Researcher: The binder covers a patch of helices and loop on ribose 5-phosphate isomerase from Clostridium, a surface that mixes hydrophobic, aromatic and charged side chains.

The target sequence is MFIKNDYEKIIEAICAIKGIREEELVKILEDKNCRYLMFFLMKKYNCLDVNRLNEDFYIKNKRIVTYGIKKAEEKLLINRDFRAMYFKTQKIIEQMK

The starting minibinder is NAEEKELEEALDYLLDRLQVVLVLLHKMKENSPELKKEIEALLKALEAADKIEKATREDVEIVRRVLEAAENFLEENGGEEEEEQQ

Predicted complex (target, then binder):
């Protein structure tokens, strides 16, 4: 019950959906929608950590995170496939105790 | 103002492209040890461009130049199809 951190749960869930292996974690960045969803979920679960994003993904500029969250919010409203990915990811996260 | 908004949008677009280029350079570094030093120099330049937070005309141009140099490098050394060495 302790815990895999929400940050870690989000990353693992996205990897599971996209078929990304844990040693290939940076591949999340190749898919813009995965990147946008990752940032959005990290904000939603209040686990945005710029230092860890820099260590894991080479992301240091908060502007990129803000932009990705904005794009995710927009896509959740207008893009059916993005919403489907979001709900699938969220279901997987909820199954990770 | 309108110019500032256009610069902000341009910066956002360039930085988003920059993230993809970072991933591709890291993959190329793993696959091409003979290019390691040149790739590390490009990564250092991209990291400096990534520190830009305010969209000024000069800073947007800096990001654009660094990004284009890195993209050209990727095309010359890691193209998908018939990217032949020069």
């Amino acid at each position: 019950m302790f815990i895999k951190n929400d940050y870690e749960k989000i990353i693992e869930a996205i990897c599971a959906i996209k078929g990304i292996r844990e040693e290939e974690l940076v591949k999340i960045l190749e898919d813009k929608n995965c990147r946008y969803l990752m940032f959005f979920l990290m904000k939603k679960y209040n686990c945005l950590d710029v230092n860890r994003l820099n260590e894991d993904f080479y992301i240091k500029n908060k502007r990129i995170v803000t932009y990705g969250i904005k794009k995710a919010e927009e896509k959740l409203l207008i893009n059916r496939d993005f919403r489907a990915m979001y709900f699938k990811t969220q279901k997987i996260i909820e199954q990770m105790k | 103002n309108a110019e500032e908004k256009e610069l902000e949008e341009a910066l956002d677009y360039l930085l988003d492209r920059l993230q993809v280029v970072l991933v591709l350079l890291h993959k190329m570094k793993e696959n091409s040890p003979e290019l390691k030093k040149e790739i590390e120099a490009l990564l250092k330049a991209l990291e400096a461009a990534d520190k830009i937070e305010k969209a000024t005309r000069e800073d947007v141009e800096i990001v654009r130049r660094v990004l284009e140099a890195a993209e050209n490098f990727l095309e010359e050394n890691g193209g998908e199809e018939e990217e032949e060495q020069q």

How do they fit together?

Modeller: The binder's first helix runs from the target's R63, Y67, R35 and Y36, past I64, to V26, L29 and Y58. The end of its second helix and the following loop meet the target's N61 and R63. All structures and binding changes here come from computed models, not measurements.

Researcher: Take I52T, in the binder's loop, where the isoleucine's backbone hydrogen-bonds to the target's N61. What happens?

Modeller: It ranks worse than the start, which remains the incumbent, our best design so far. No reliable pose emerges. Threonine has the same backbone groups, so that bond doesn't explain the decline.

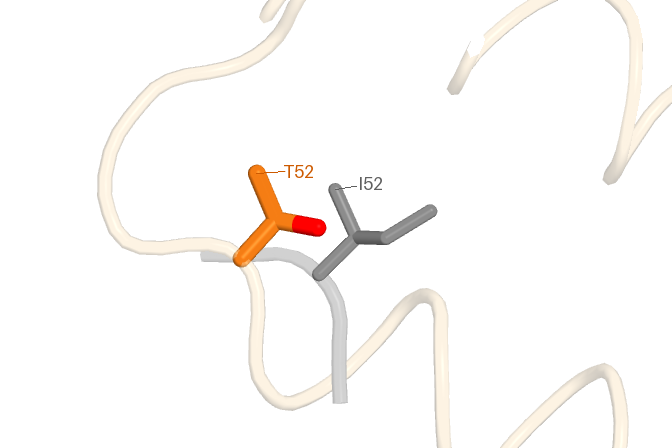
I52T laid onto the earlier pose, with the old side chain gray and the new one orange; target residues, blue in these close-ups, are too distant to appear. Throughout, dashed lines are the polar contacts of just the one model drawn; the discussion ignores those that don't recur across predictions.

Researcher: What about Q19A? That first-helix glutamine packs against the target's I64.

Modeller: This design outperforms the start in silico and becomes the incumbent. Alanine still touches I64, probably keeping the useful contact without crowding a long polar side chain into the interface.

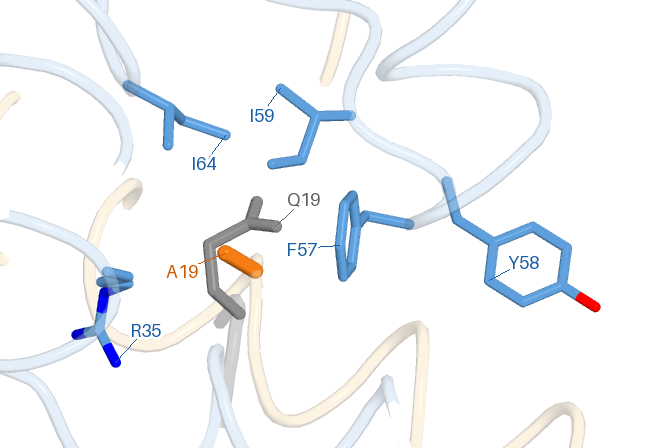
Q19A with the target's R35, F57, Y58, I59 and I64.

Researcher: In the second helix, D50 hydrogen-bonds through its backbone to the target's N61. How does D50Y fare?

Modeller: It is computed to be unfavorable and is dropped. The binder's placement is uncertain, so there are no trustworthy contacts to explain why.

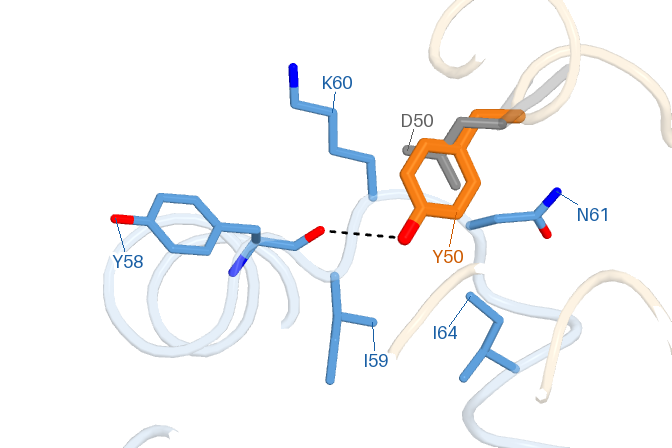
D50Y near the target's Y58, K60, N61 and I64.

Researcher: Suppose L43K, E47D and D50N come together in that helix. L43 has no steady target contact, E47 forms a salt bridge with the target's K60, and D50 has its backbone bond to N61.

Modeller: The design ranks far worse, with no dependable pose. A shorter acid might miss K60, or lysine might disturb the binder's own packing, but no single edit can be blamed.

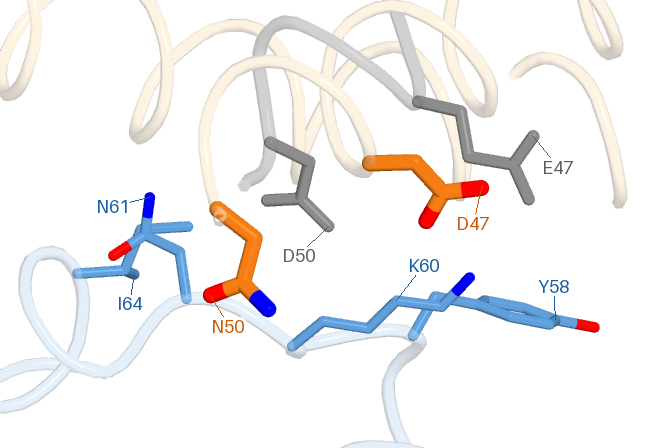
D50N and E47D laid onto the earlier pose, near the target's Y58, K60, N61 and I64.

Researcher: And D12E, in the first helix? The aspartate forms a salt bridge with the target's R63 and rests against Y67.

Modeller: It underperforms badly in silico, and the binding geometry becomes unclear. The charge is unchanged, which suggests that the extra methylene puts the carboxylate in an awkward place.

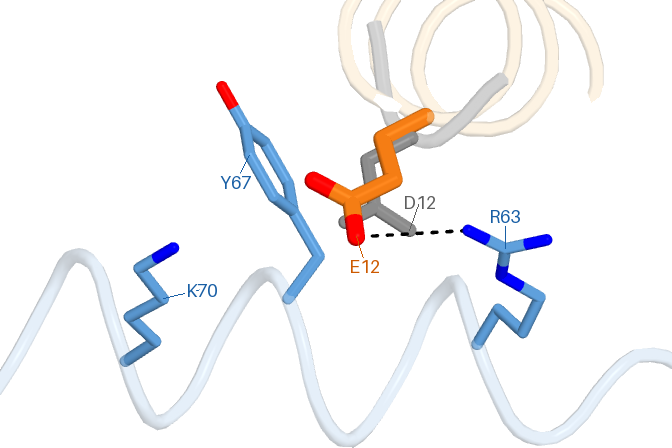
D12E with the target's R63, Y67 and K70.

Researcher: One turn along, D16 has a salt bridge and a backbone hydrogen bond to the target's R35, hydrogen-bonds to Y36, and packs against Y36 and Y67. What does D16N do?

Modeller: It is expected to be a much weaker binder, and it finds no convincing pose. Asparagine is nearly the same size but neutral, so the charge pairing with R35 likely matters.

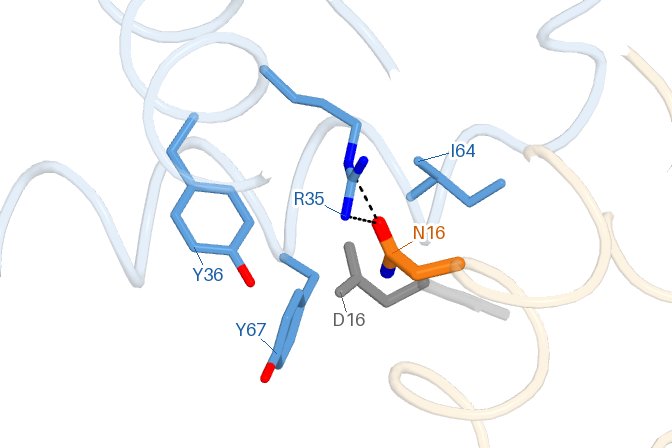
D16N among the target's R35, Y36, I64 and Y67.

Researcher: What if D16S replaces that same aspartate, with its links to R35, Y36 and Y67?

Modeller: That also ranks far below the incumbent, without a settled pose. Serine can hydrogen-bond but is shorter and uncharged, again pointing to a need for the carboxylate.

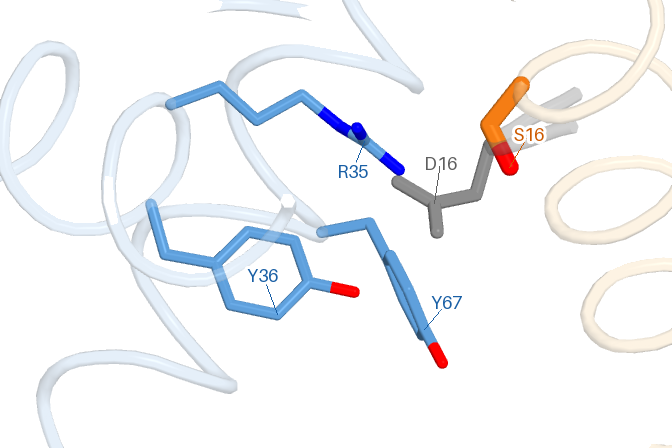
D16S laid onto the earlier pose, beside the target's R35, Y36 and Y67.

Researcher: Consider L22V, D50Y and E58A together. The binder's L22, in the first helix, grazes the target's Y58. D50 has its backbone bond to N61, and the binder's E58, in the third helix, makes no regular target contact.

Modeller: The combination ranks better and becomes the incumbent. V22 packs against the target's Y58, Y50 lies against K60, and A58 stays off the interface. Tyrosine's ring may suit the lysine's hydrocarbon stem, but D50Y alone ranked worse, so the gain presumably depends on one or both companions.

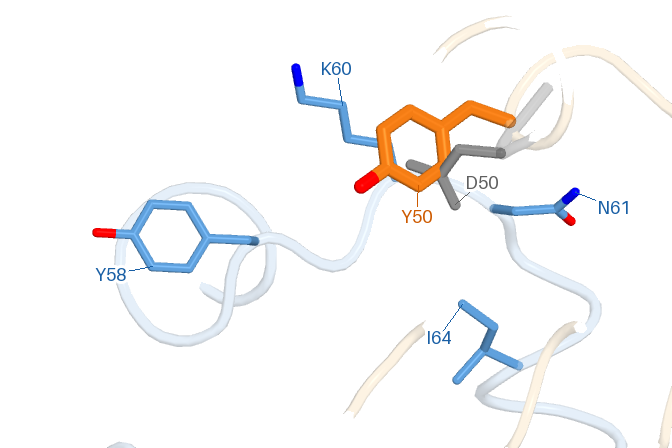
D50Y in the combined design, with the target's Y58, K60, N61 and I64.

Researcher: The binder's V23, in the first helix, now touches the target's V26, L29 and F57. How about V23M?

Modeller: It outperforms the incumbent by a wide margin in silico and takes its place. Methionine keeps those neighbors and also reaches L25 and Y58, so its long, flexible side chain probably fills this hydrophobic pocket more fully. The binder's L24 also gains contact with V26, and the binder's E30 hydrogen-bonds to the target's Y58.

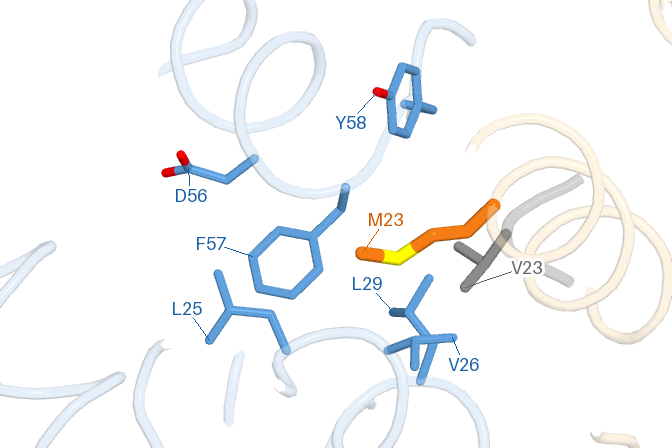
V23M with the target's L25, V26, L29, D56, F57 and Y58.

Researcher: Back at the binder's A19, which touches the target's I64, what does A19F give?

Modeller: It is computed to be strongly unfavorable. The ring contacts L29, R35 and I59 as well as I64, and the binder's Y50 gains I64, but M23 loses L25. The bulk may shift the helix and partly unseat the methionine.

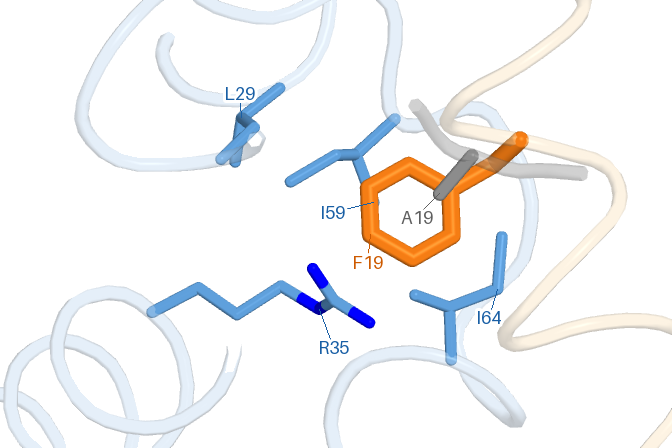
A19F among the target's L29, R35, I59 and I64.

Researcher: And M23Q? The methionine sits among the target's L25, V26, L29, F57 and Y58.

Modeller: Expect a much weaker binder. Glutamine touches all of those except L25, and new hydrogen bonds form elsewhere, but the binder's V20, L24 and E30 lose their respective contacts with L29, V26 and Y58. Similar length is apparently not enough, perhaps because burying a polar amide here is costly.

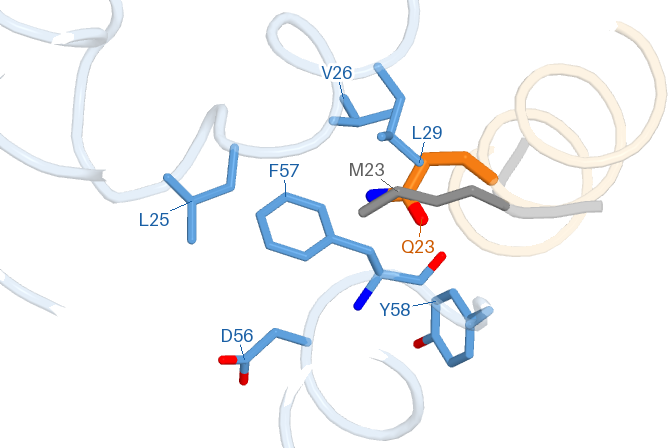
M23Q with the target's L25, V26, L29, D56, F57 and Y58.

Researcher: E80M changes a loop residue near the binder's C-terminus that has no lasting contact with the target. Does it matter?

Modeller: The design ranks worse. Methionine makes no steady contact either. The binder's A49, Y50 and I52 gain hydrogen bonds to the target's loop while the binder's E30 loses its bond to Y58, but these distant shifts offer no clear explanation.

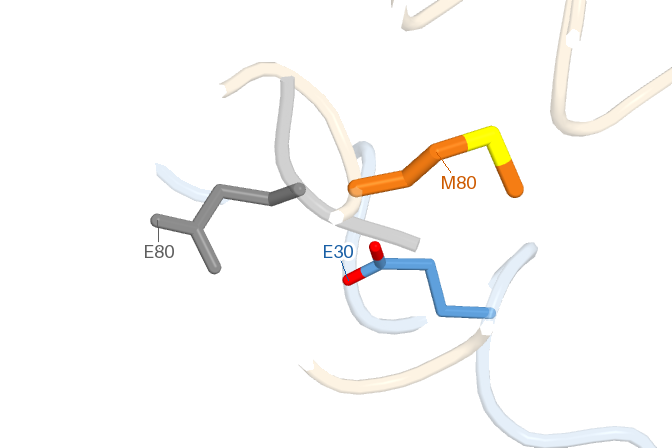
E80M with the target's E30.

Researcher: What about L24A, where the first-helix leucine leans on the target's V26?

Modeller: It falls far short of the incumbent in silico. Alanine makes no consistent target contact, suggesting that leucine supplies useful hydrophobic cover beside the M23 pocket.

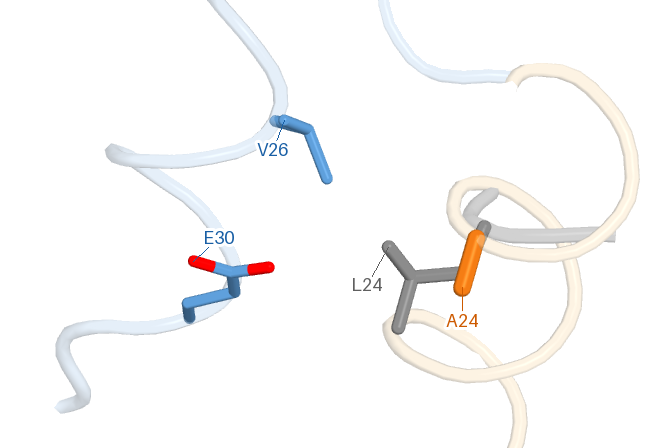
L24A near the target's V26 and E30.

Researcher: Now take D16P, V22A and E82M together. D16 engages the target's R35, Y36 and Y67, V22 only brushes Y58 in the incumbent, and E82, in the binder's tail, has no stable contact.

Modeller: The set is computed to be highly unfavorable. P16 merely packs against R35, A22 rests on Y58, and M82 remains uninvolved. Among other shifts, the binder's A19 loses I64. Proline removes the salt bridge and tends to distort helices, making it the likeliest cause, though it isn't isolated here.

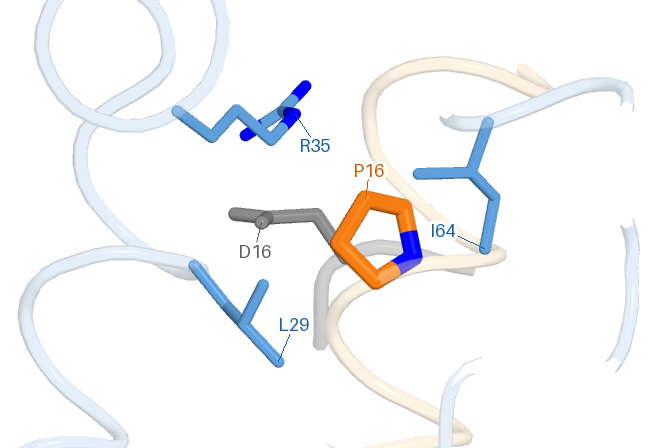
D16P with the old binder laid onto the new pose, near the target's L29, R35 and I64.

Researcher: The binder's own E30, in the first helix, hydrogen-bonds to the target's Y58. How does E30K compare?

Modeller: It ranks much worse, and its pose can't be trusted. Lysine reverses the charge and cannot accept a hydrogen bond from the tyrosine hydroxyl, either of which could account for that.

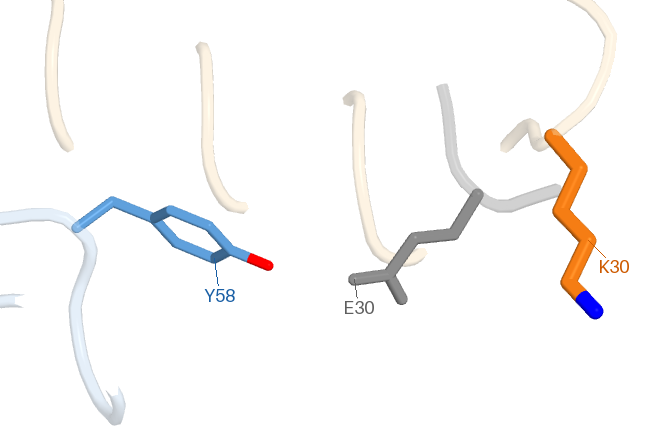
The binder's E30K laid onto the earlier pose, beside the target's Y58.

Researcher: What does A19V do to the alanine that lies against the target's I64?

Modeller: This design is expected to bind much more weakly. Valine touches L29, R35 and I64, and the binder's D16 gains a backbone bond to R35. Since alanine also beats glutamine and phenylalanine, space is probably tight here, and valine's branching suits a helix poorly.

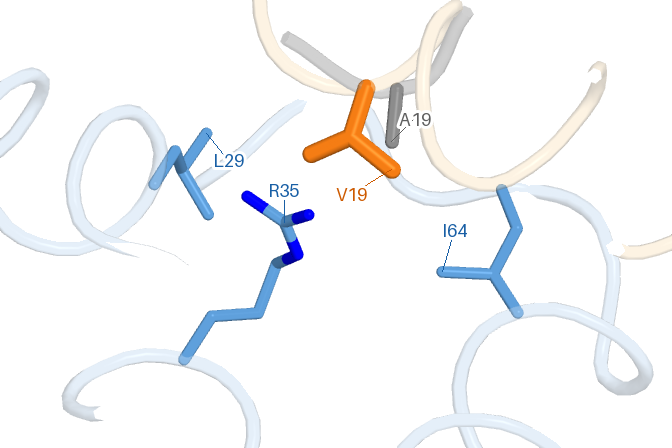
A19V with the target's L29, R35 and I64.

Researcher: How about L15F, V20N and L24F, all in the first helix? L15 packs against the target's R63, V20 against its L29 and E30, and L24 against its V26.

Modeller: Together they underperform heavily in silico. F15 spreads across N61, R63 and I64, N20 hydrogen-bonds to R35, and F24 touches the target's E30 instead of V26. The binder's E30 also loses Y58. Giving up hydrophobic contact with L29 and V26 may be the cost, but the edits' effects can't be separated.

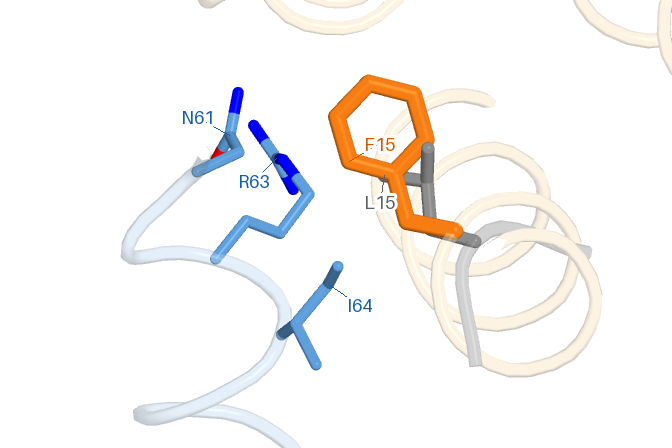
L15F with the target's N61, R63 and I64.

Researcher: And E8D? This glutamate, early in the first helix, has a salt bridge and a backbone hydrogen bond to the target's R63.

Modeller: It ranks far worse. Aspartate keeps both interactions, and the binder's Y50, I52 and E53 even gain hydrogen bonds, so the contacts don't account for the result.

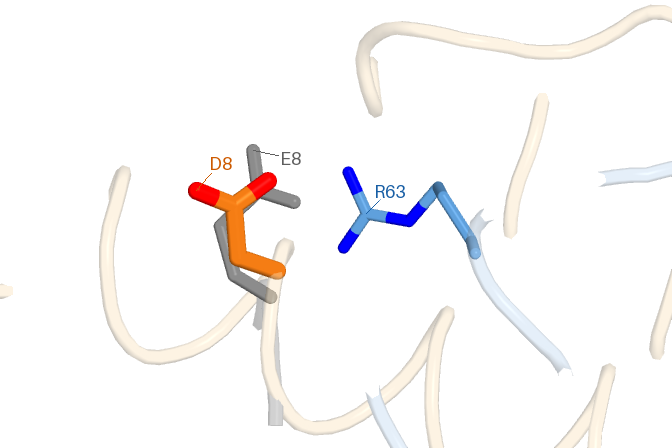
E8D beside the target's R63.

Researcher: Which design is best overall, and what does this target want?

Modeller: The best carries Q19A, L22V, V23M, D50Y and E58A. It has a confidently predicted interface and is expected to be a much stronger binder than the start.

Its sequence is NAEEKELEEALDYLLDRLAVVVMLLHKMKENSPELKKEIEALLKALEAAYKIEKATRADVEIVRRVLEAAENFLEENGGEEEEEQQ

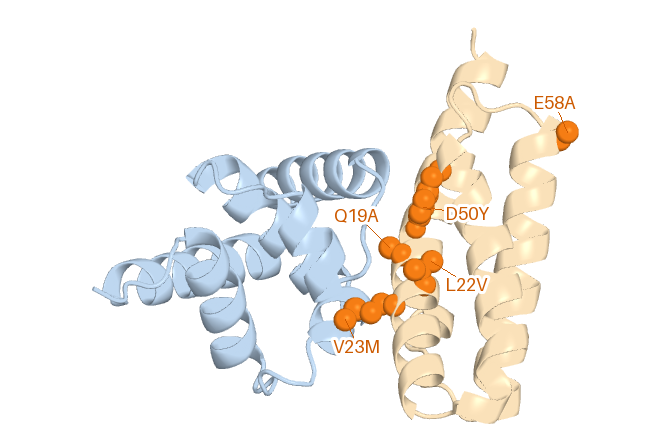
The whole final complex, with the target pale blue, the binder pale orange, and side chains that differ from the start as orange spheres.

Modeller: The predictions favor a first helix with acids at both ends of its binding face and hydrophobic residues between. The binder's E8 and D12 pair with the target's R63, D16 with R35 and Y36, and E30 with Y58. In the middle, they favor a small alanine at binder position 19 against I64, methionine at 23 in the pocket of L25, V26, L29, F57 and Y58, and leucine at 24 over V26. The binder's L15, V20, E47 and Y50 add contacts, though the evidence for each is less direct.

They argue against changing the acids' length at 8 and 12, neutralizing 16, reversing the charge at 30, enlarging 19, making 23 polar or trimming 24. Extra contacts alone do not promise stronger predicted binding.